Target, the N-terminal domain of a MaoC-like dehydratase domain-containing protein from Pseudomonadota: MAQDHVRIAEDAKGKRATYDEIEVGQTLGSMEWMVTEDMINQQCEMDMDYHLWFSVDSPWGRRIAPPQISYRPPRWLFSRAYNVRGLFYKWELENVRPIMPGVTLKVTGSIADKYVKNDREFVVYQAEAVDPEGNVIFRTRRTHVLDFVERTAPRAGKGIDSGIKPEKI

Starting design, a 79-residue minibinder: SIIIKIRAFSKNPDISFRFKFEMDDNGDYKVELTITNEDGKEYTLTEEELQDEEAIEEAKKALGDESLEVAVVVVDVDN

Predicted starting complex, target first:
Amino acid sequence: MAQDHVRIAEDAKGKRATYDEIEVGQTLGSMEWMVTEDMINQQCEMDMDYHLWFSVDSPWGRRIAPPQISYRPPRWLFSRAYNVRGLFYKWELENVRPIMPGVTLKVTGSIADKYVKNDREFVVYQAEAVDPEGNVIFRTRRTHVLDFVERTAPRAGKGIDSGIKPEKI
Amino acid sequence: SIIIKIRAFSKNPDISFRFKFEMDDNGDYKVELTITNEDGKEYTLTEEELQDEEAIEEAKKALGDESLEVAVVVVDVDN
Repeated sequence: MAQDHVRIAEDAKGKRATYDEIEVGQTLGSMEWMVTEDMINQQCEMDMDYHLWFSVDSPWGRRIAPPQISYRPPRWLFSRAYNVRGLFYKWELENVRPIMPGVTLKVTGSIADKYVKNDREFVVYQAEAVDPEGNVIFRTRRTHVLDFVERTAPRAGKGIDSGIKPEKI
Repeated sequence: SIIIKIRAFSKNPDISFRFKFEMDDNGDYKVELTITNEDGKEYTLTEEELQDEEAIEEAKKALGDESLEVAVVVVDVDN
């Protein structure tokens, strides 16, 4: 299914994919993805979210990952296929089962849609994660606004994400 | 940049959760969490309702699940 016609972006530094070259229905292939306890620790530290189910133990007999960690494989599959620098716009996440540390998931992705709205270009990518028994763990769709304006500023520590403040849920 | 923190769990394995985040053209955002029980009944909580203990209790009653653990926090970090 995801094995045929997988697009792999050529690594051309600074060269961005354009809206026109993104193909709706294009498979993004699959990847194996395993959340480790260290990854959960890092996610919880970044989010300042130390809920006991993420830190110690849960009703499932062990600690589980924060659901938002699931953004990583779909974003990776998308970035592997298209060199884009988009702004995060929309996210739909179906959280079917908790993500268990040490369980290898198979995450399969595709381009779900693209569209123009108010003269801005949008791309929708989607993914589904299954465990080794074939149980769905999560399904997701994510939308980015594509920014194809050429970079005129140096690559700097002024990244899109910084200044996370301590907060608790 | 947007950081999204989610708790959406139940001890009932037949409960499912659908999280939705969407920005508008002004940079404002909307959040929804939809919970579906084993009977297919849906209950949707907005960001404001997720901060409201009574709204969460109504969802638990409506869905028949006292074990629901739900929270969504969105932090917009400037860089």

The site has two parts. A target strand running from Phe88 to Asn95 pairs with the binder's second strand through backbone hydrogen bonds. Beside it, target helices and loops present Asp47, His51, Trp53, Phe54, Trp60 and Pro67, mainly to the binder's first strand. Every structure and outcome described here is computed, not measured. Each trial modifies the current lead, which at first is the starting design.

## Trial 1: Ser1

The first mutation is serine 1 to alanine, at the tip of the first strand, where the serine has no stable contact with the target. The modelled interface is essentially unchanged. Alanine finds no partner either, which probably explains the indifference, and the serine stays.

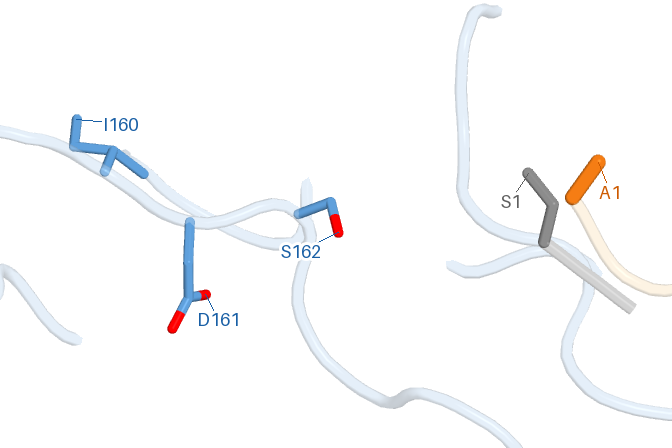
Serine 1 to alanine, with the old side chain in gray, the new one in orange, and target Ile160, Asp161 and Ser162 in blue. Each close-up shows one of several predicted models, with close polar atoms joined by dashes; the text counts only contacts that most of the models share.

## Trial 2: Ser1, Ile6, Phe17 and Phe21

This trial combines serine 1 to isoleucine, isoleucine 6 to histidine, phenylalanine 17 to isoleucine and phenylalanine 21 to isoleucine. Binder Ile6 rests against target Pro67, Gln68 and Trp91. Both phenylalanines join in the strand pairing, and Phe21 also lies against target Phe88 and Tyr89.

Overall, the modelled interface holds level, and the set is not kept. The binder shifts, His6 loses a backbone hydrogen bond to target Gln68, and Ile21 packs against target Trp91 instead. The strand pairing survives, and new first-strand contacts with target Asp47, Met48 and Asp49 may offset the losses.

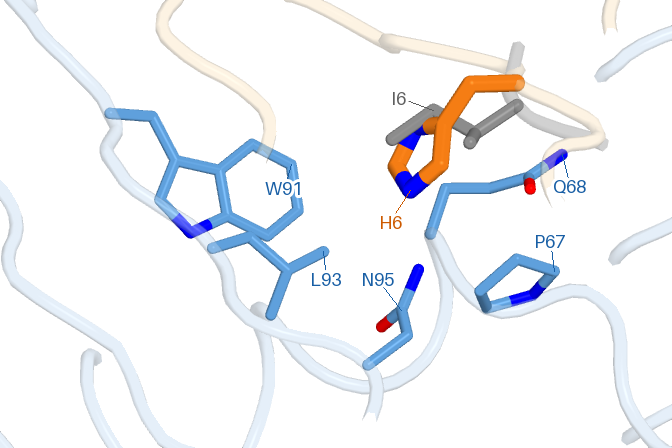
Isoleucine 6 to histidine, with target Pro67, Gln68 and Trp91.

## Trial 3: Arg7

Arginine 7 to phenylalanine replaces a first-strand side chain that lies against target His51 and Phe54. The modelled interface deteriorates, so arginine remains. The variant cannot be placed reliably, leaving its contacts unknown. Despite the aromatic neighbours, this spot may prefer a flexible, positive side chain, since target Asp49 is nearby.

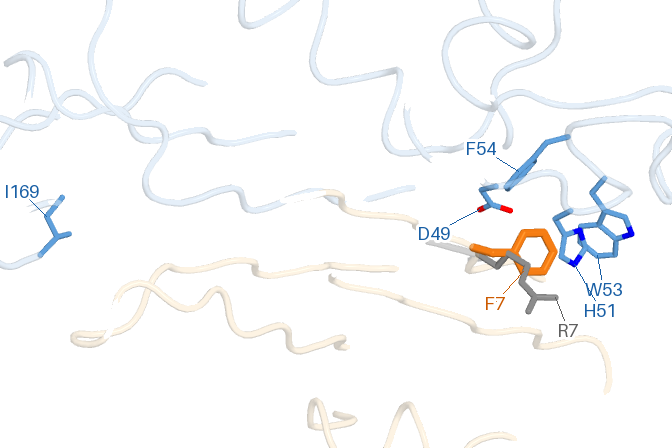
Arginine 7 to phenylalanine, with target Asp49, His51, Trp53 and Phe54.

## Trial 4: Glu22

On the second strand, glutamate 22 to arginine reverses the charge of a residue that touches target Tyr89 and forms a salt bridge with target Lys90. The modelled interface deteriorates sharply, and the mutation is dropped. No trustworthy binding arrangement emerges. A likely cause is that attraction to the lysine becomes repulsion.

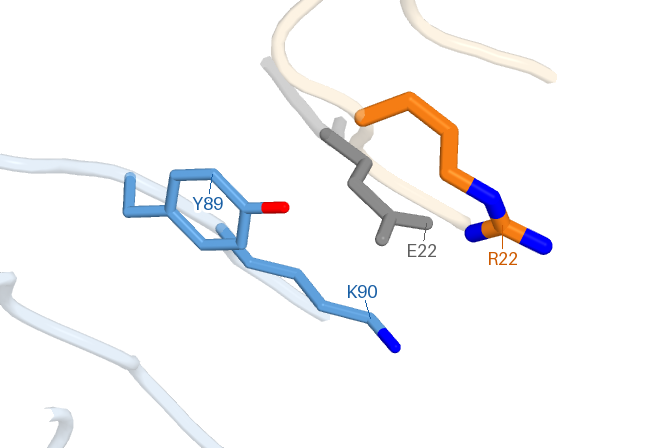
Glutamate 22 to arginine, overlaid on the current lead's pose, with target Tyr89 and Lys90.

## Trial 5: Lys20

Lysine 20 to serine shortens a second-strand residue that only grazes target Trp91 and Glu92. This makes no appreciable difference to the modelled interface, and lysine stays. Serine grazes the same pair, while the binder shifts and its Ile6 loses target Trp91. The lysine side chain seems to contribute little here.

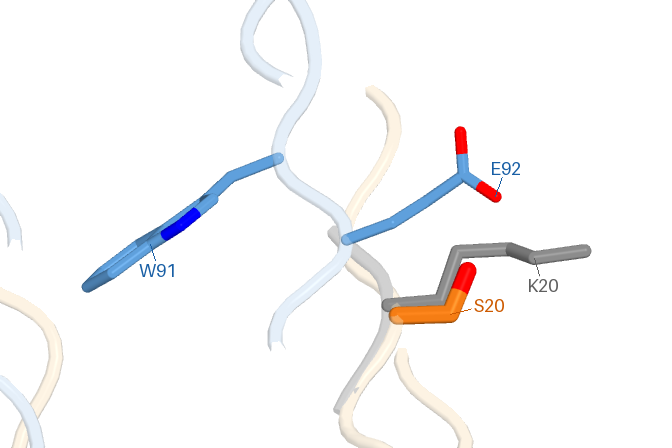
Lysine 20 to serine, with target Trp91 and Glu92.

## Trial 6: Ile3, Phe9, Ile15 and Glu22

The mutations are isoleucine 3 to proline, phenylalanine 9 to valine, isoleucine 15 to valine and glutamate 22 to leucine. In the first strand, Ile3 brushes target Asp47, and Phe9 sits among target Trp53, Phe54, Trp60, Ile64 and Pro67. Binder loop residue Ile15 brushes target Val96, and Glu22 pairs with target Lys90.

Together they make the modelled interface deteriorate, and none is kept. In the shifted complex, Val9 reaches only the two tryptophans, Leu22 keeps its packing without the salt bridge, Val15 remains peripheral and Pro3 has no lasting contact. Reduced packing, the missing charge pair and a proline in a strand could each contribute.

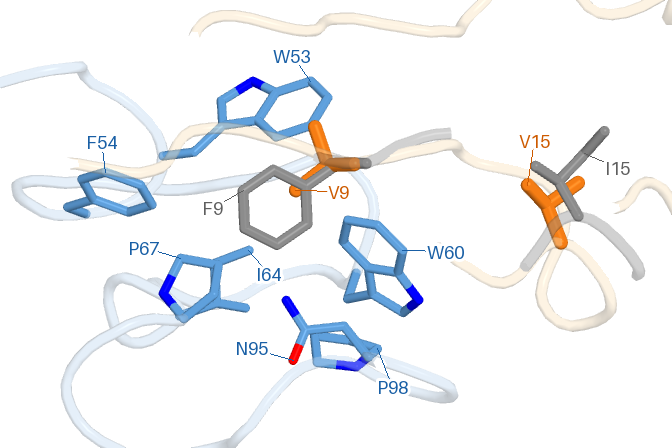
Phenylalanine 9 to valine and isoleucine 15 to valine, with target Trp53, Phe54, Trp60 and Asn95.

## Trial 7: Phe9

Phenylalanine 9 to lysine changes only the residue in the target's pocket around Trp53, Phe54 and Trp60. The modelled interface deteriorates, and the current lead stands. With no dependable placement there are no new contacts to read, but burying a charge among nonpolar side chains is plausibly costly.

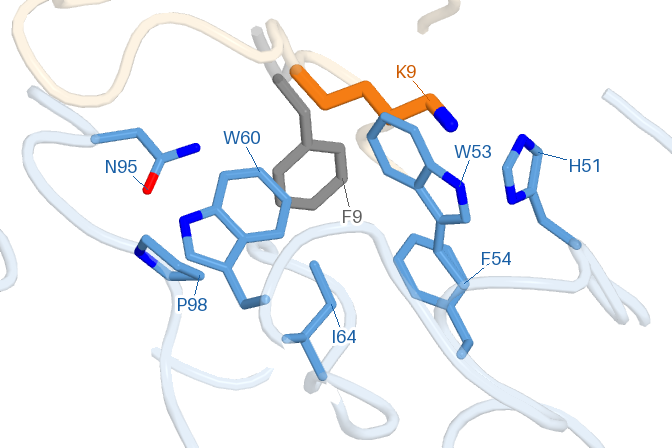
Phenylalanine 9 to lysine, overlaid on the current lead's pose, with target Trp53, Phe54, Trp60 and Ile64.

## Trial 8: Lys20

Lysine 20 to proline returns to the position lightly touching target Trp91 and Glu92. A large deterioration of the modelled interface follows, and the mutation is discarded. The binder's position becomes uncertain. Since serine is tolerated here, the backbone is the likely problem: proline lacks an amide hydrogen and may distort the strand between binder Phe19 and Phe21, which both hydrogen-bond to the target.

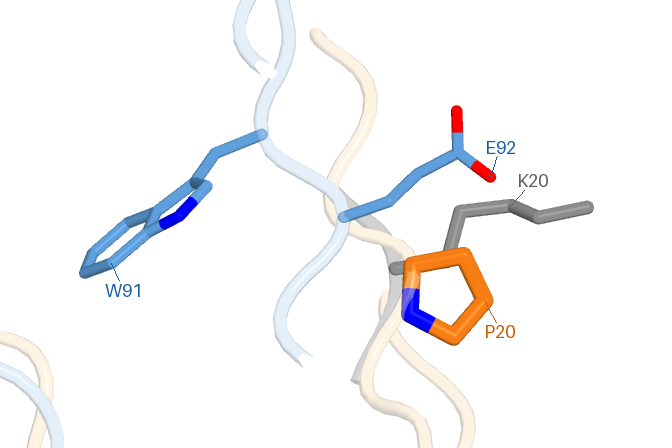
Lysine 20 to proline, with target Trp91 and Glu92.

## Trial 9: Phe17

Phenylalanine 17 to glutamine alters a second-strand residue whose backbone bonds to that of target Asn95. The modelled interface neither improves nor deteriorates, so phenylalanine stays. Glutamine keeps the bond and also packs against Asn95, while the binder shifts and its Ala8 loses a hydrogen bond to that residue. Position 17 appears to work mainly through its backbone.

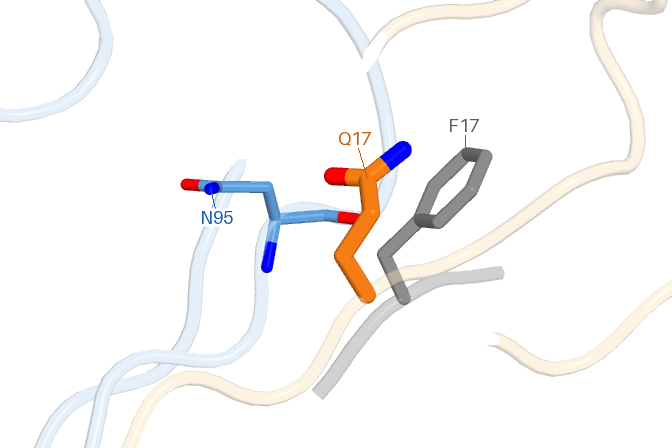
Phenylalanine 17 to glutamine, with target Asn95.

## Trial 10: Arg7, Ile15, Phe19 and Glu22

Arginine 7 to histidine comes with isoleucine 15 to aspartate, phenylalanine 19 to leucine and glutamate 22 to aspartate. On the target, the arginine meets His51 and Phe54, the isoleucine skims Val96, the phenylalanine covers Trp91 and Leu93, and the glutamate engages Tyr89 and Lys90.

The modelled interface deteriorates, and the set is left behind. The predicted complex is too uncertain for contacts to explain why. Shorter side chains at positions 7, 19 and 22 may fail to reach their partners, but no single mutation can be blamed.

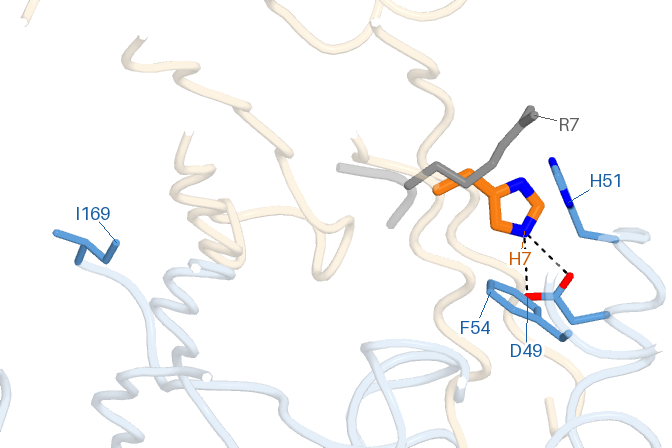
Arginine 7 to histidine, with target Asp49, His51 and Phe54.

## Trial 11: Val73

Valine 73 to leucine enlarges a fifth-strand residue with no consistent target contact. The modelled interface stays much as it is, and valine is retained. Leucine likewise engages nothing. Elsewhere, binder Lys20 comes close to the like charge of target Lys90, at no evident cost.

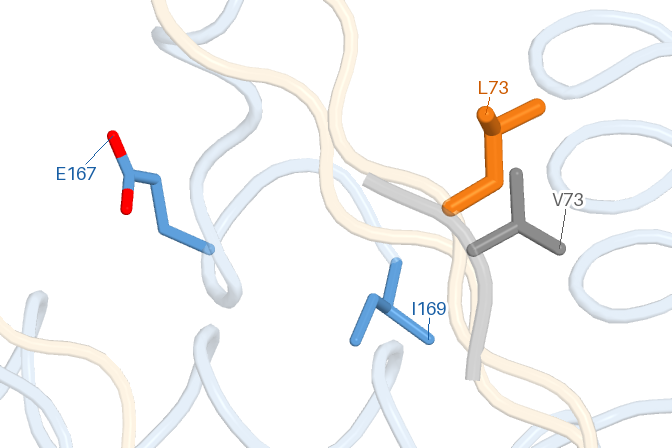
Valine 73 to leucine, with target Glu167 and Ile169.

## Trial 12: Phe9

Phenylalanine 9 to leucine puts a branched side chain where the ring touches target Trp53, Phe54, Trp60, Ile64 and Pro67. The modelled interface improves greatly, and this variant becomes the current lead.

Leu9 nestles against target His51, Trp53 and Phe54, and the binder resettles. Its Phe21 gains target Trp91, its Met23 reaches target Leu87, and its Tyr29 hydrogen-bonds to the backbone of target Phe88, while binder Ile6 and Phe19 let go of Trp91. Leucine touches less of the pocket, so the benefit probably comes from a nonpolar shape that lets the whole binder seat better.

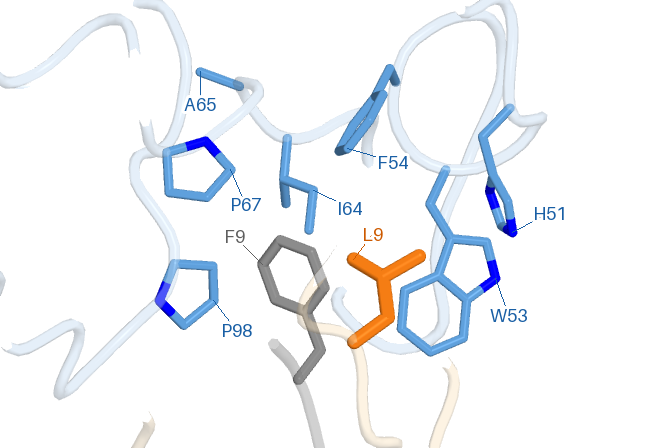
Phenylalanine 9 to leucine, with target His51, Trp53, Phe54 and Pro67.

## Trial 13: Ser16

With Leu9 in place, serine 16 to valine changes a second-strand residue in faint contact with target Asn95 and Val96. The modelled interface improves, and Val16 joins the current lead. It packs against target Glu94 and Val96, while binder Lys20 and Phe21 pick up target Glu92 and Phe88, respectively. Valine adds nonpolar surface and favors strand geometry, either of which could help.

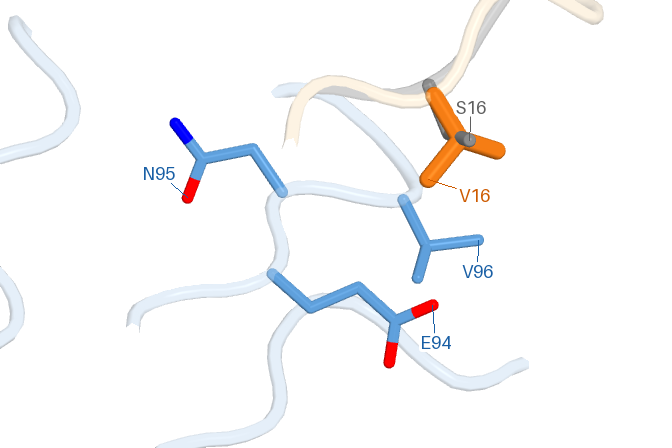
Serine 16 to valine, with target Glu94, Asn95 and Val96.

## Trial 14: Ala8, Pro13, Asn26 and Ala71

This trial makes alanine 8 to methionine in the first strand, proline 13 to lysine and asparagine 26 to aspartate in loops, and alanine 71 to serine in the fifth strand. Pro13 just reaches target Trp60 and Val96, and the others have no persistent contact.

With these changes the modelled interface improves, and all four are carried forward. Met8 lies against target Pro67 and Asn95. Lys13 rests on target Trp60 and hydrogen-bonds to the backbone of target Pro59. Asp26 and Ser71 find no partner. As the binder shifts, its Phe19 regains target Trp91 and its Glu22 renews the salt bridge with target Lys90, though its Tyr29 hydrogen bond is lost. Met8 and Lys13 are plausible contributors, but neither is tested alone.

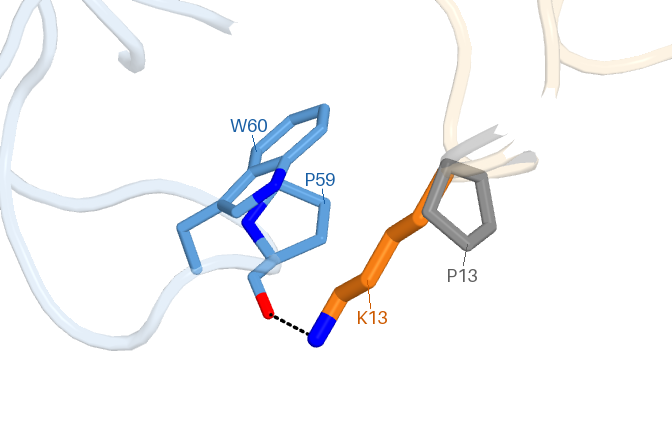
Proline 13 to lysine, with target Pro59 and Trp60.

## Trial 15: Leu9, Lys13, Arg18 and Asp78

The mutations are leucine 9 to alanine, lysine 13 to asparagine, arginine 18 to leucine and aspartate 78 to serine. Leu9 occupies the aromatic pocket, Lys13 holds target Pro59 and Trp60, and second-strand Arg18 touches target Glu94. Asp78, near the binder's end, has no regular partner.

The modelled interface deteriorates severely, and the current lead is kept. The binder moves: Ala9 touches target Trp53 and Trp60 but loses His51 and Phe54, and Asn13 lacks the bond to target Pro59. Leu18 still meets target Glu94, and Ser78 grazes target Glu167. An underfilled pocket and a loosened loop are likely causes, though the effects cannot be separated.

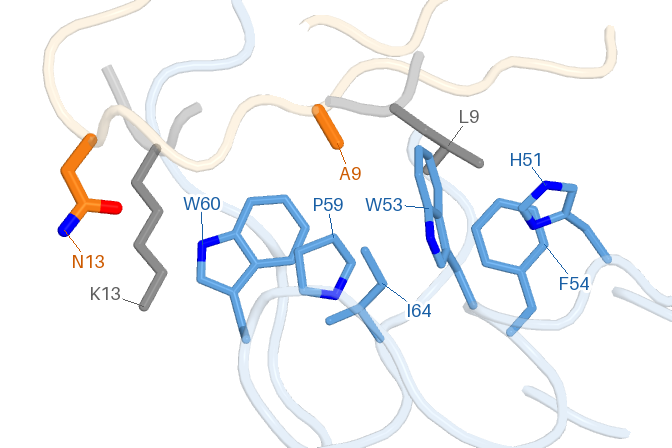
Leucine 9 to alanine and lysine 13 to asparagine, with target His51, Trp53, Phe54, Pro59 and Trp60.

## The resulting design

The best design comes from trial 14, and its modelled interface is confidently predicted and greatly improved over the start. It carries Met8, Leu9, Lys13, Val16, Asp26 and Ser71.

Final sequence: SIIIKIRMLSKNKDIVFRFKFEMDDDGDYKVELTITNEDGKEYTLTEEELQDEEAIEEAKKALGDESLEVSVVVVDVDN

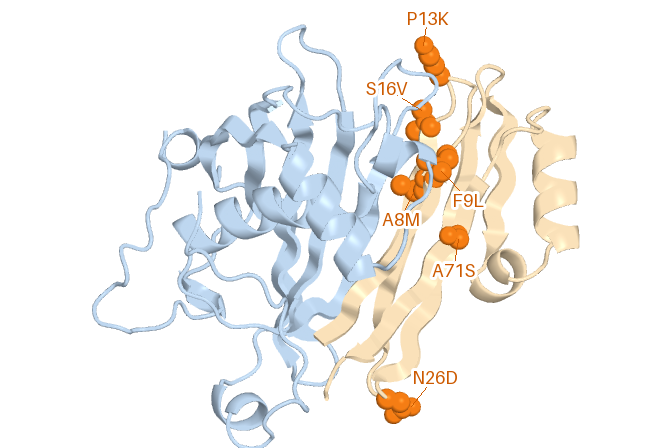
The whole final complex, with the target in pale blue, the binder in pale orange and side chains that differ from the start as orange spheres.

The predictions favor a regular binder strand whose positions 17, 19, 21 and 23 pair with the backbone of target Asn95, Leu93, Trp91 and Tyr89. Nonpolar binder residues Ile2, Ile4, Phe19 and Phe21 cover target Phe88 and Trp91. Along the pairing strand, valine is preferred to serine at 16, and glutamate suits position 22 opposite target Lys90. Side chains at 17 and 20 have some latitude.

At the target's aromatic pocket, the predictions favor a medium-sized nonpolar residue at binder position 9, with leucine the best of those tried, and arginine at 7, which finally forms a salt bridge with target Asp49. Methionine at 8 and lysine at 13 extend the contact, though their support comes only from a combined trial. The changes to avoid are proline in the pairing strand, a positive charge at 22, lysine at 9 and phenylalanine at 7, and probably also side chains at 9 too small to fill the pocket.